The target was a bacterial NIPSNAP domain-containing protein.

Target sequence: MPVVSQVNEPIHELRIYEIFKNNKEAFHERFRDHAARIMKTYGFKIVAIWESEQPNRTEFVYLLEWPDKKTLDDSWAKFKADKEWIEIKKQMAAKHGELVGEIQDRVLYLKDYSPSKSLLVNR

Starting minibinder sequence: MSEAERHVERASRLLRRGGAGLSRREIRRFVEAAFRALLDVLGDDDDVQSLYVRILRALGSPDYRRRLRALHREFERYAERFRAALAAARRR

Computed backbone of the complex, before any changes:
Amino acid sequence: MPVVSQVNEPIHELRIYEIFKNNKEAFHERFRDHAARIMKTYGFKIVAIWESEQPNRTEFVYLLEWPDKKTLDDSWAKFKADKEWIEIKKQMAAKHGELVGEIQDRVLYLKDYSPSKSLLVNR
Amino acid sequence: MSEAERHVERASRLLRRGGAGLSRREIRRFVEAAFRALLDVLGDDDDVQSLYVRILRALGSPDYRRRLRALHREFERYAERFRAALAAARRR
Repeated sequence: MPVVSQVNEPIHELRIYEIFKNNKEAFHERFRDHAARIMKTYGFKIVAIWESEQPNRTEFVYLLEWPDKKTLDDSWAKFKADKEWIEIKKQMAAKHGELVGEIQDRVLYLKDYSPSKSLLVNR
Repeated sequence: MSEAERHVERASRLLRRGGAGLSRREIRRFVEAAFRALLDVLGDDDDVQSLYVRILRALGSPDYRRRLRALHREFERYAERFRAALAAARRR
């Protein structure tokens, strides 16, 4: 059976980026100082941001909250097409090399027994 | 059909078939050409770059044919966006 969300329940998106010890500070600069700001103009709602460290792998992890899948798709398309963002990625890659390896992207649906029905109240 | 479109279509077919009938070197060449075409049209997209890295890592595995087949559906999502972008550009 497909996963069913009620009309007013948000959905979530978990993004897990492979980043690299040798230039992760440049990745954080790109995200913190540029991506997050531009994402906000396209309706992205970031719940939380983490870094995870394993012996052979550093990961940048963030959780997004969306009203529905259509908004998720539309906002991502607009963000990826943003000319300022495209130019920033080009400039940062030229200066620092590749900042991101593999990305995992998981759309998540809160279960009825979750303690919270939304992680960004009134947003 | 443009040369870029031929590269993307060829990569879609080879991933669906796990590169059957092709050497690893041939698969790598065809995948590289396809991703060059995708990035040209879709722009410098981290998710596209991620898929490219994942395909190259799959190709380095002993079980690469099965792993390539598992990545076909995700590749096709970008191929669909690629075709839509080209169709939109032609209308302008």

All structures and binding outcomes described here were computational predictions, and none was measured experimentally.

In step 1, adding Ser12→Glu to the binder left predicted binding about the same. Neither the serine nor the glutamate at this position in helix 1 made a steady contact with the target, so the new charge apparently had nothing to act on. The starting design remained the template, the best design so far and the basis for the next step.

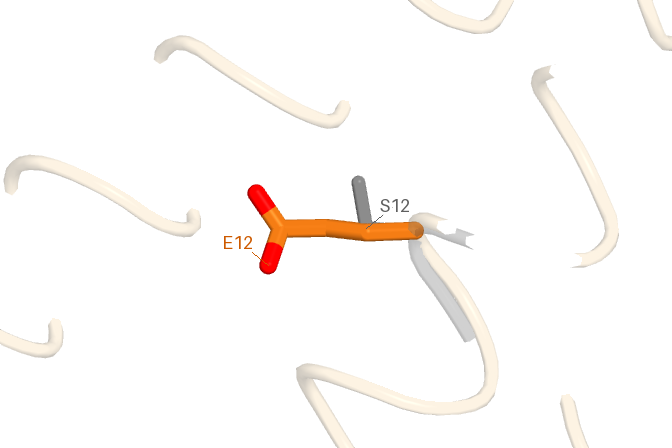
Ser12→Glu, with the old side chain in gray and the new one in orange; target residues, blue in the close-ups, are too distant to appear here. The close-ups each come from a single predicted structure, whose polar contacts are dashed; some don't hold up in repeat predictions, and the text doesn't count them.

Carrying Ser50→His, the binder in step 2 was predicted to bind far worse than the template. Ser50, in helix 3, had packed against Glu102 and Ile103 on a target strand and hydrogen-bonded to the Ile103 backbone. The histidine variant could not be docked reliably, suggesting that the ring was too large for so close an approach. Ser50 was retained.

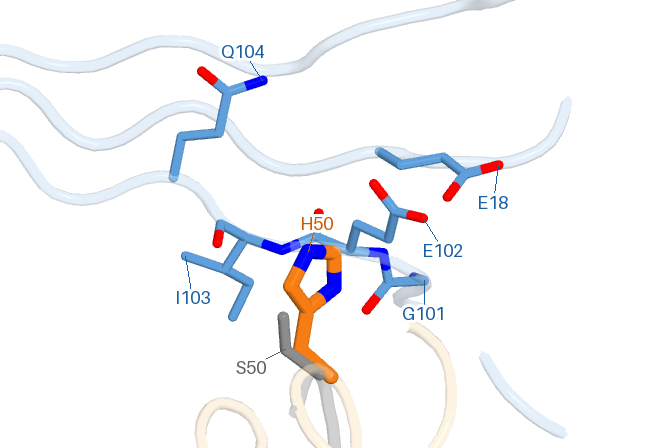
Ser50→His, overlaid on the template pose, with target Glu18 and Gly101 through Gln104.

Step 3 tested Asp46→Trp + Gln49→His + Ser50→Asn, all in helix 3, and the variant was predicted to bind much more weakly. In the template, Asp46 formed a salt bridge with target Arg30, Ser50 lay against the target strand, and Gln49 had no steady partner. No reliable complex emerged for the variant. Loss of the acid or added bulk could have been responsible, but the effects were not separable, and the set was discarded.

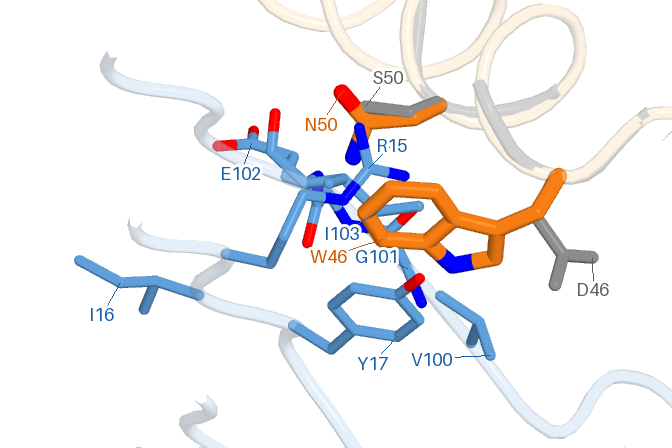
Asp46→Trp and Ser50→Asn, overlaid on the template pose, with target Arg15 through Tyr17 and Val100 through Ile103.

In step 4, Ser50→Leu sharply lowered predicted affinity and left the binder's placement uncertain. Leucine is bulkier than serine and has no hydroxyl to offer the backbone of target Ile103. As with histidine, the result suggested that this site favored a small polar side chain. The template was unchanged.

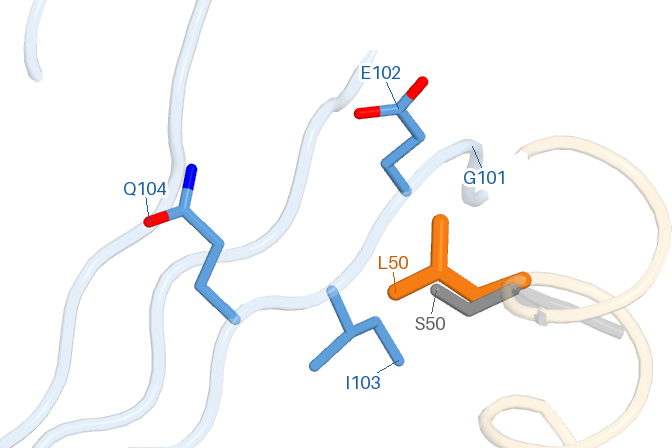
Ser50→Leu, overlaid on the template pose, with target Gly101 through Gln104.

The Asp45→Arg + Asp46→Ala + Asp47→Thr mutant of step 5 was expected to bind far less avidly than the template. These aspartates, spanning the loop and the start of helix 3, had formed salt bridges with a basic patch on the target: Asp45 with Lys80, Asp46 with Arg30, and Asp47 with Arg15 and Lys80. The mutant had no well-defined binding mode, plausibly because the acidic cluster was gone and an arginine had been placed near Lys80. None of these mutations was kept.

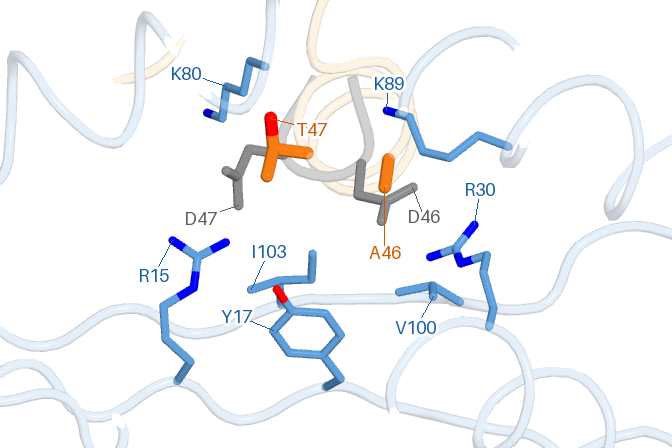
Asp46→Ala and Asp47→Thr, overlaid on the template pose, with target residues including Arg15, Arg30 and Lys80.

In step 6, adding Asp47→Glu made predicted binding far weaker, with no dependable model of the complex. The charge was conserved, but the side chain grew by a methylene group. Pairing with target Arg15 and Lys80 therefore seemed to depend on the position of the carboxylate as well as its presence. Asp47 was retained.

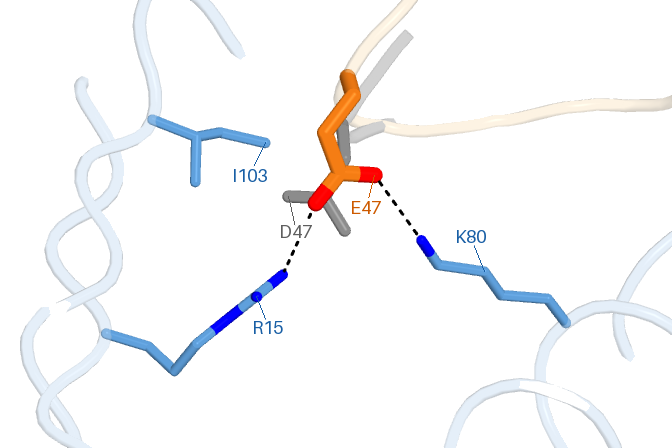
Asp47→Glu with target Arg15, Lys80 and Ile103.

With Val53→Ala, the binder in step 7 was predicted to bind far worse than the template and could not be placed with confidence. Val53, in helix 3, had only grazed target Glu102, so its contacts did not explain an effect this large. The mutation was dropped.

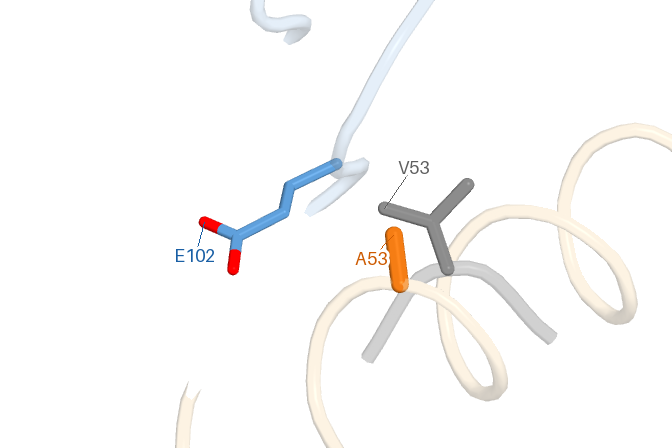
Val53→Ala with target Glu102.

Step 8 introduced Arg57→Gln, and the variant was predicted to bind much more weakly. Binder Arg57, further along helix 3, had formed salt bridges with target Glu18 and Glu102 and packed against the latter, despite lying near the target's own Arg57. The shorter, neutral glutamine gave no reliable complex, suggesting that attraction to the glutamates outweighed repulsion between the arginines. The arginine was kept.

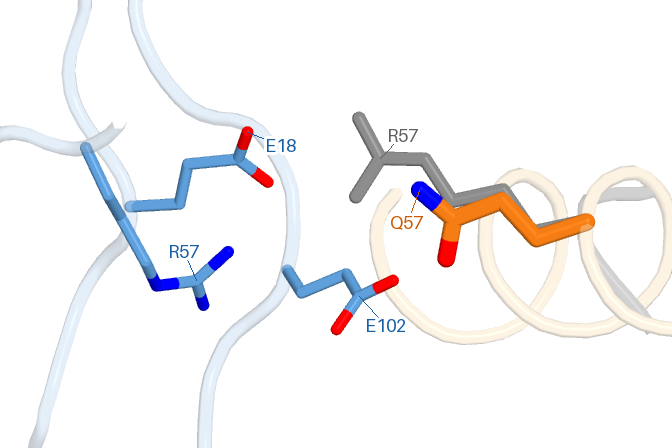
Binder Arg57→Gln, overlaid on the template pose, with target Glu18, Arg57 and Glu102.

In step 9, Asp46→Gln greatly reduced predicted affinity, and the binding mode became uncertain. Glutamine can form hydrogen bonds but cannot replace the salt bridge with target Arg30. It is also longer than aspartate, so either charge or fit could have mattered. The template was unchanged.

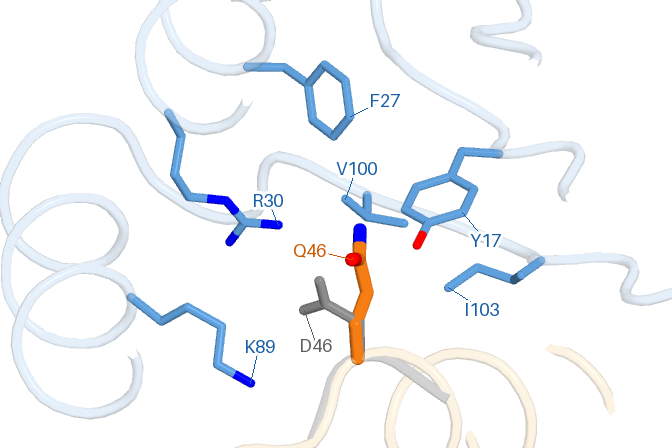
Asp46→Gln, overlaid on the template pose, with target residues including Tyr17, Arg30 and Val100.

The Tyr52→Lys mutant of step 10 was expected to bind more avidly than the template. Neither residue at this helix 3 position contacted the target steadily, so direct contacts did not account for the gain. A longer-range electrostatic effect was possible but not established. This variant became the template.

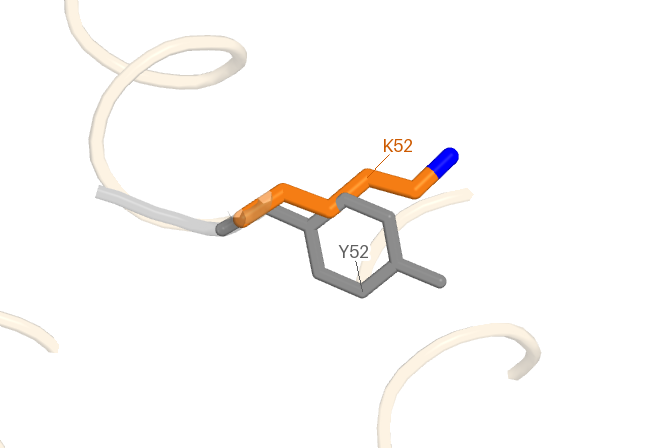
Tyr52→Lys, with no target residue near enough to be shown.

In step 11, adding Asp46→Asn made predicted binding far weaker than that of the new template, and no reliable complex was obtained. Asparagine nearly matches aspartate in size and shape but is neutral. Together with the glutamine result, this pointed to the negative charge facing target Arg30 as the important feature. Asp46 was retained.

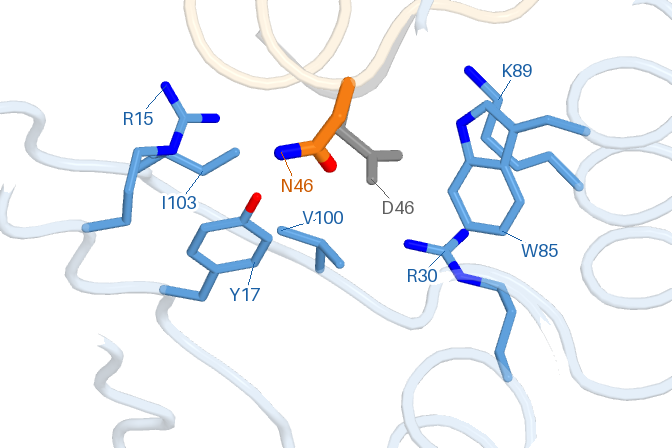
Asp46→Asn, overlaid on the template pose, with target residues including Arg15, Tyr17 and Arg30.

Carrying Asp45→Glu + Asp47→Met + Arg57→Asn, the binder in step 12 was predicted to bind far worse than the template. The mutations lengthened the acid paired with target Lys80, removed the acid paired with Arg15 and Lys80, and removed the base paired with Glu18 and Glu102. The variant could not be docked reliably. This agreed with the earlier sensitivity of binder positions 47 and 57 but left the effect of Glu45 itself unknown. The set was discarded.

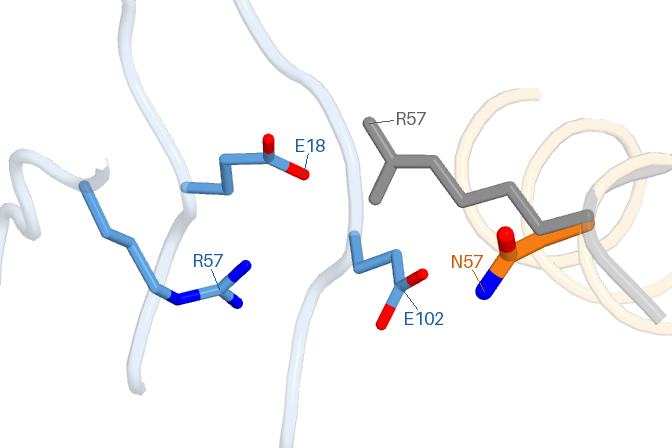
Binder Arg57→Asn, overlaid on the template pose, with target Glu18, Arg57 and Glu102.

Step 13 combined Phe30→Val + Asp47→Arg + Leu59→Asp, and predicted binding was much weaker, with no well-defined complex. Arg47 put a positive charge where the aspartate had paired with target Arg15 and Lys80, a likely source of repulsion. Binder Phe30 in helix 2 and Leu59 in helix 3 had no steady target contacts, although replacing these hydrophobic residues might have disturbed the binder's fold. The causes could not be separated, and the template was unchanged.

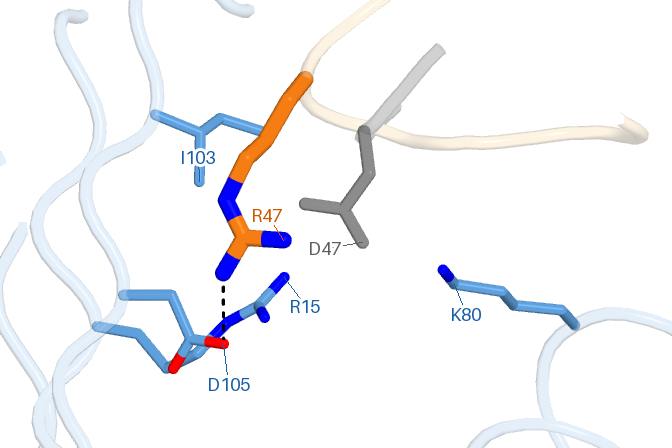
Asp47→Arg with target Arg15, Lys80, Ile103 and Asp105.

In step 14, Asp40→Glu + Asp44→Tyr + Arg81→Glu raised predicted affinity. Tyr44, in the loop before helix 3, kept the backbone hydrogen bond that Asp44 had made with target Lys89 and added packing against Lys89, Lys90 and Ala93. An aromatic ring suits such a helical surface, since lysine side chains are nonpolar along most of their length. In helix 4, Glu81 made no steady contact but removed a positive charge that had been close to target Lys80. Position 40, in helix 2, had no steady partner before or after.

Elsewhere, binder Asp46 gained packing against target Val100, Ser50 added a hydrogen bond to the Gly101 backbone, and Lys52 formed a salt bridge with Glu98, while binder Arg57 lost its packing against Glu102. The improvement could not be assigned to any one mutation, and all three were carried into the new template.

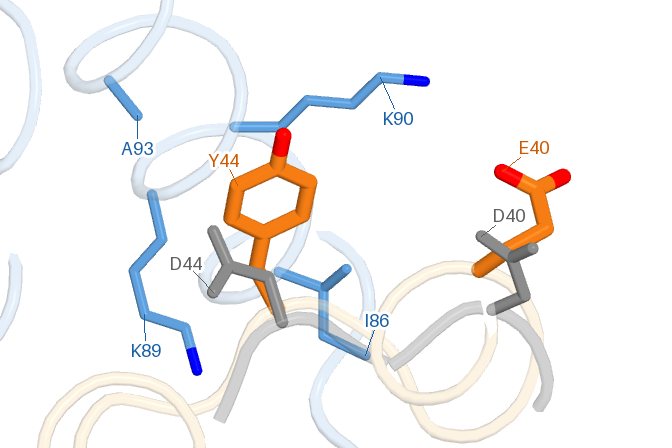
Asp44→Tyr and Asp40→Glu with target Ile86, Lys89, Lys90 and Ala93.

The Ser50→Thr mutant of step 15 was expected to bind less avidly than the template. Threonine still packed against target Glu102 and Ile103 and hydrogen-bonded to the Gly101 backbone, but the bond to the Ile103 backbone was lost, as was the packing of binder Asp46 against Val100. The loss in predicted binding was milder than with histidine or leucine, yet even an added methyl group appeared to disturb the fit. Ser50 was retained.

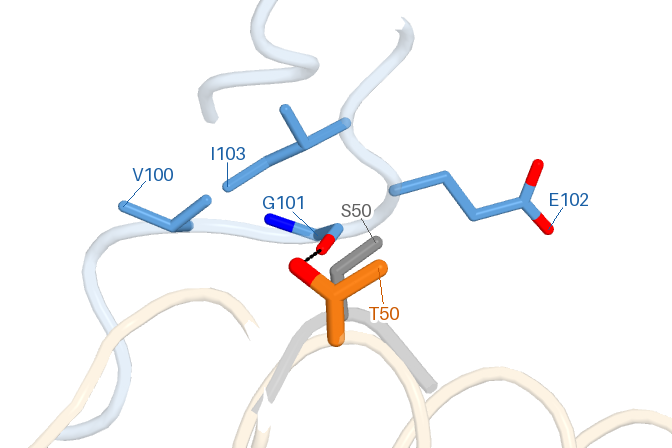
Ser50→Thr with target Val100 through Ile103.

In step 16, adding Gly43→His made predicted binding tighter. Gly43, in the loop before helix 3, had made only marginal contact with target Ile86, whereas the histidine packed against it. The backbone hydrogen bond to target Lys89 was now made by His43 instead of Tyr44. Because that bond was exchanged rather than added, the new packing was the likelier source of the gain. The mutation was kept.

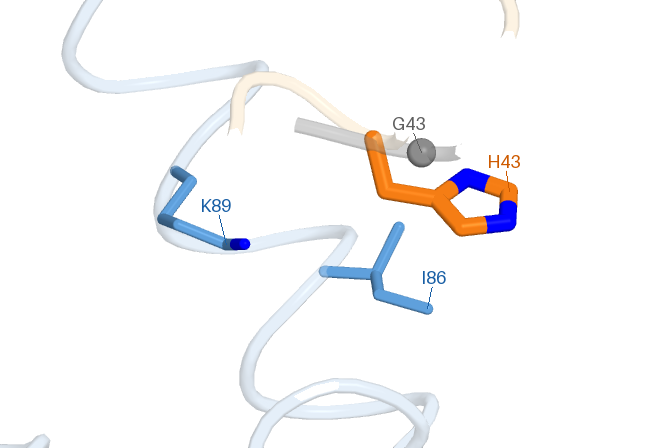
Gly43→His with target Ile86 and Lys89.

The step 16 variant was the best design overall. It carried Asp40→Glu + Gly43→His + Asp44→Tyr + Tyr52→Lys + Arg81→Glu, had a confidently modelled interface, and was predicted to bind far better than the starting design.

Final minibinder sequence: MSEAERHVERASRLLRRGGAGLSRREIRRFVEAAFRALLEVLHYDDDVQSLKVRILRALGSPDYRRRLRALHREFERYAEEFRAALAAARRR

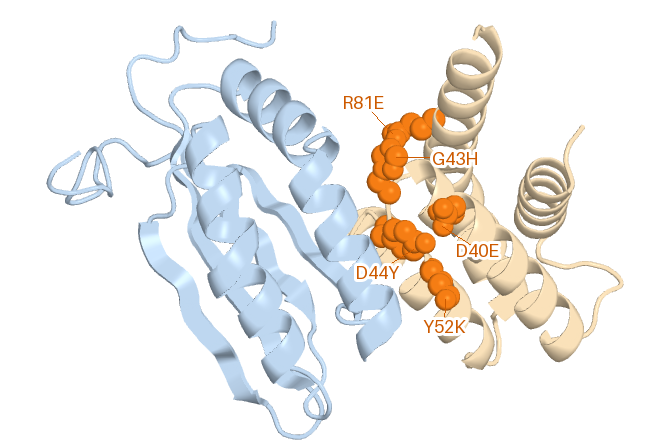
The final complex, with the target in pale blue, the binder in pale orange and side chains that differ from the starting design as orange spheres.

Overall, the predictions favored a binder that engaged this target through helix 3 and the preceding loop, with charges matched to each patch. Aspartates at binder positions 45, 46 and 47 met target Lys80, Arg30 and Arg15, and Asp46 also packed against Tyr17 and Val100 in the final model. Neutral amides at 46 and a longer acid at 47 were strongly disfavored, while position 45 was never tested alone. Basic side chains suited the acidic patches, with binder Arg57 facing target Glu18 and Glu102, Arg54 packing against Glu102, and Lys52 facing Glu98.

Along the target segment from Glu98 to Ile103, the predictions favored serine at binder position 50, small enough to hydrogen-bond to the backbone, and valine over alanine at 53, which finally packed against Gly101. Binder Gln49 added a hydrogen bond to Glu98 and packing against Glu98 and Val100. Larger side chains were accommodated in the loop, where His43 and Tyr44 covered the target's helical surface from Ile86 to Ala93. The changes to avoid were enlarging Ser50, trimming Val53, lengthening Asp47, neutralizing binder Asp46 or Arg57 and, less certainly, placing positive charge near target Arg15 and Lys80.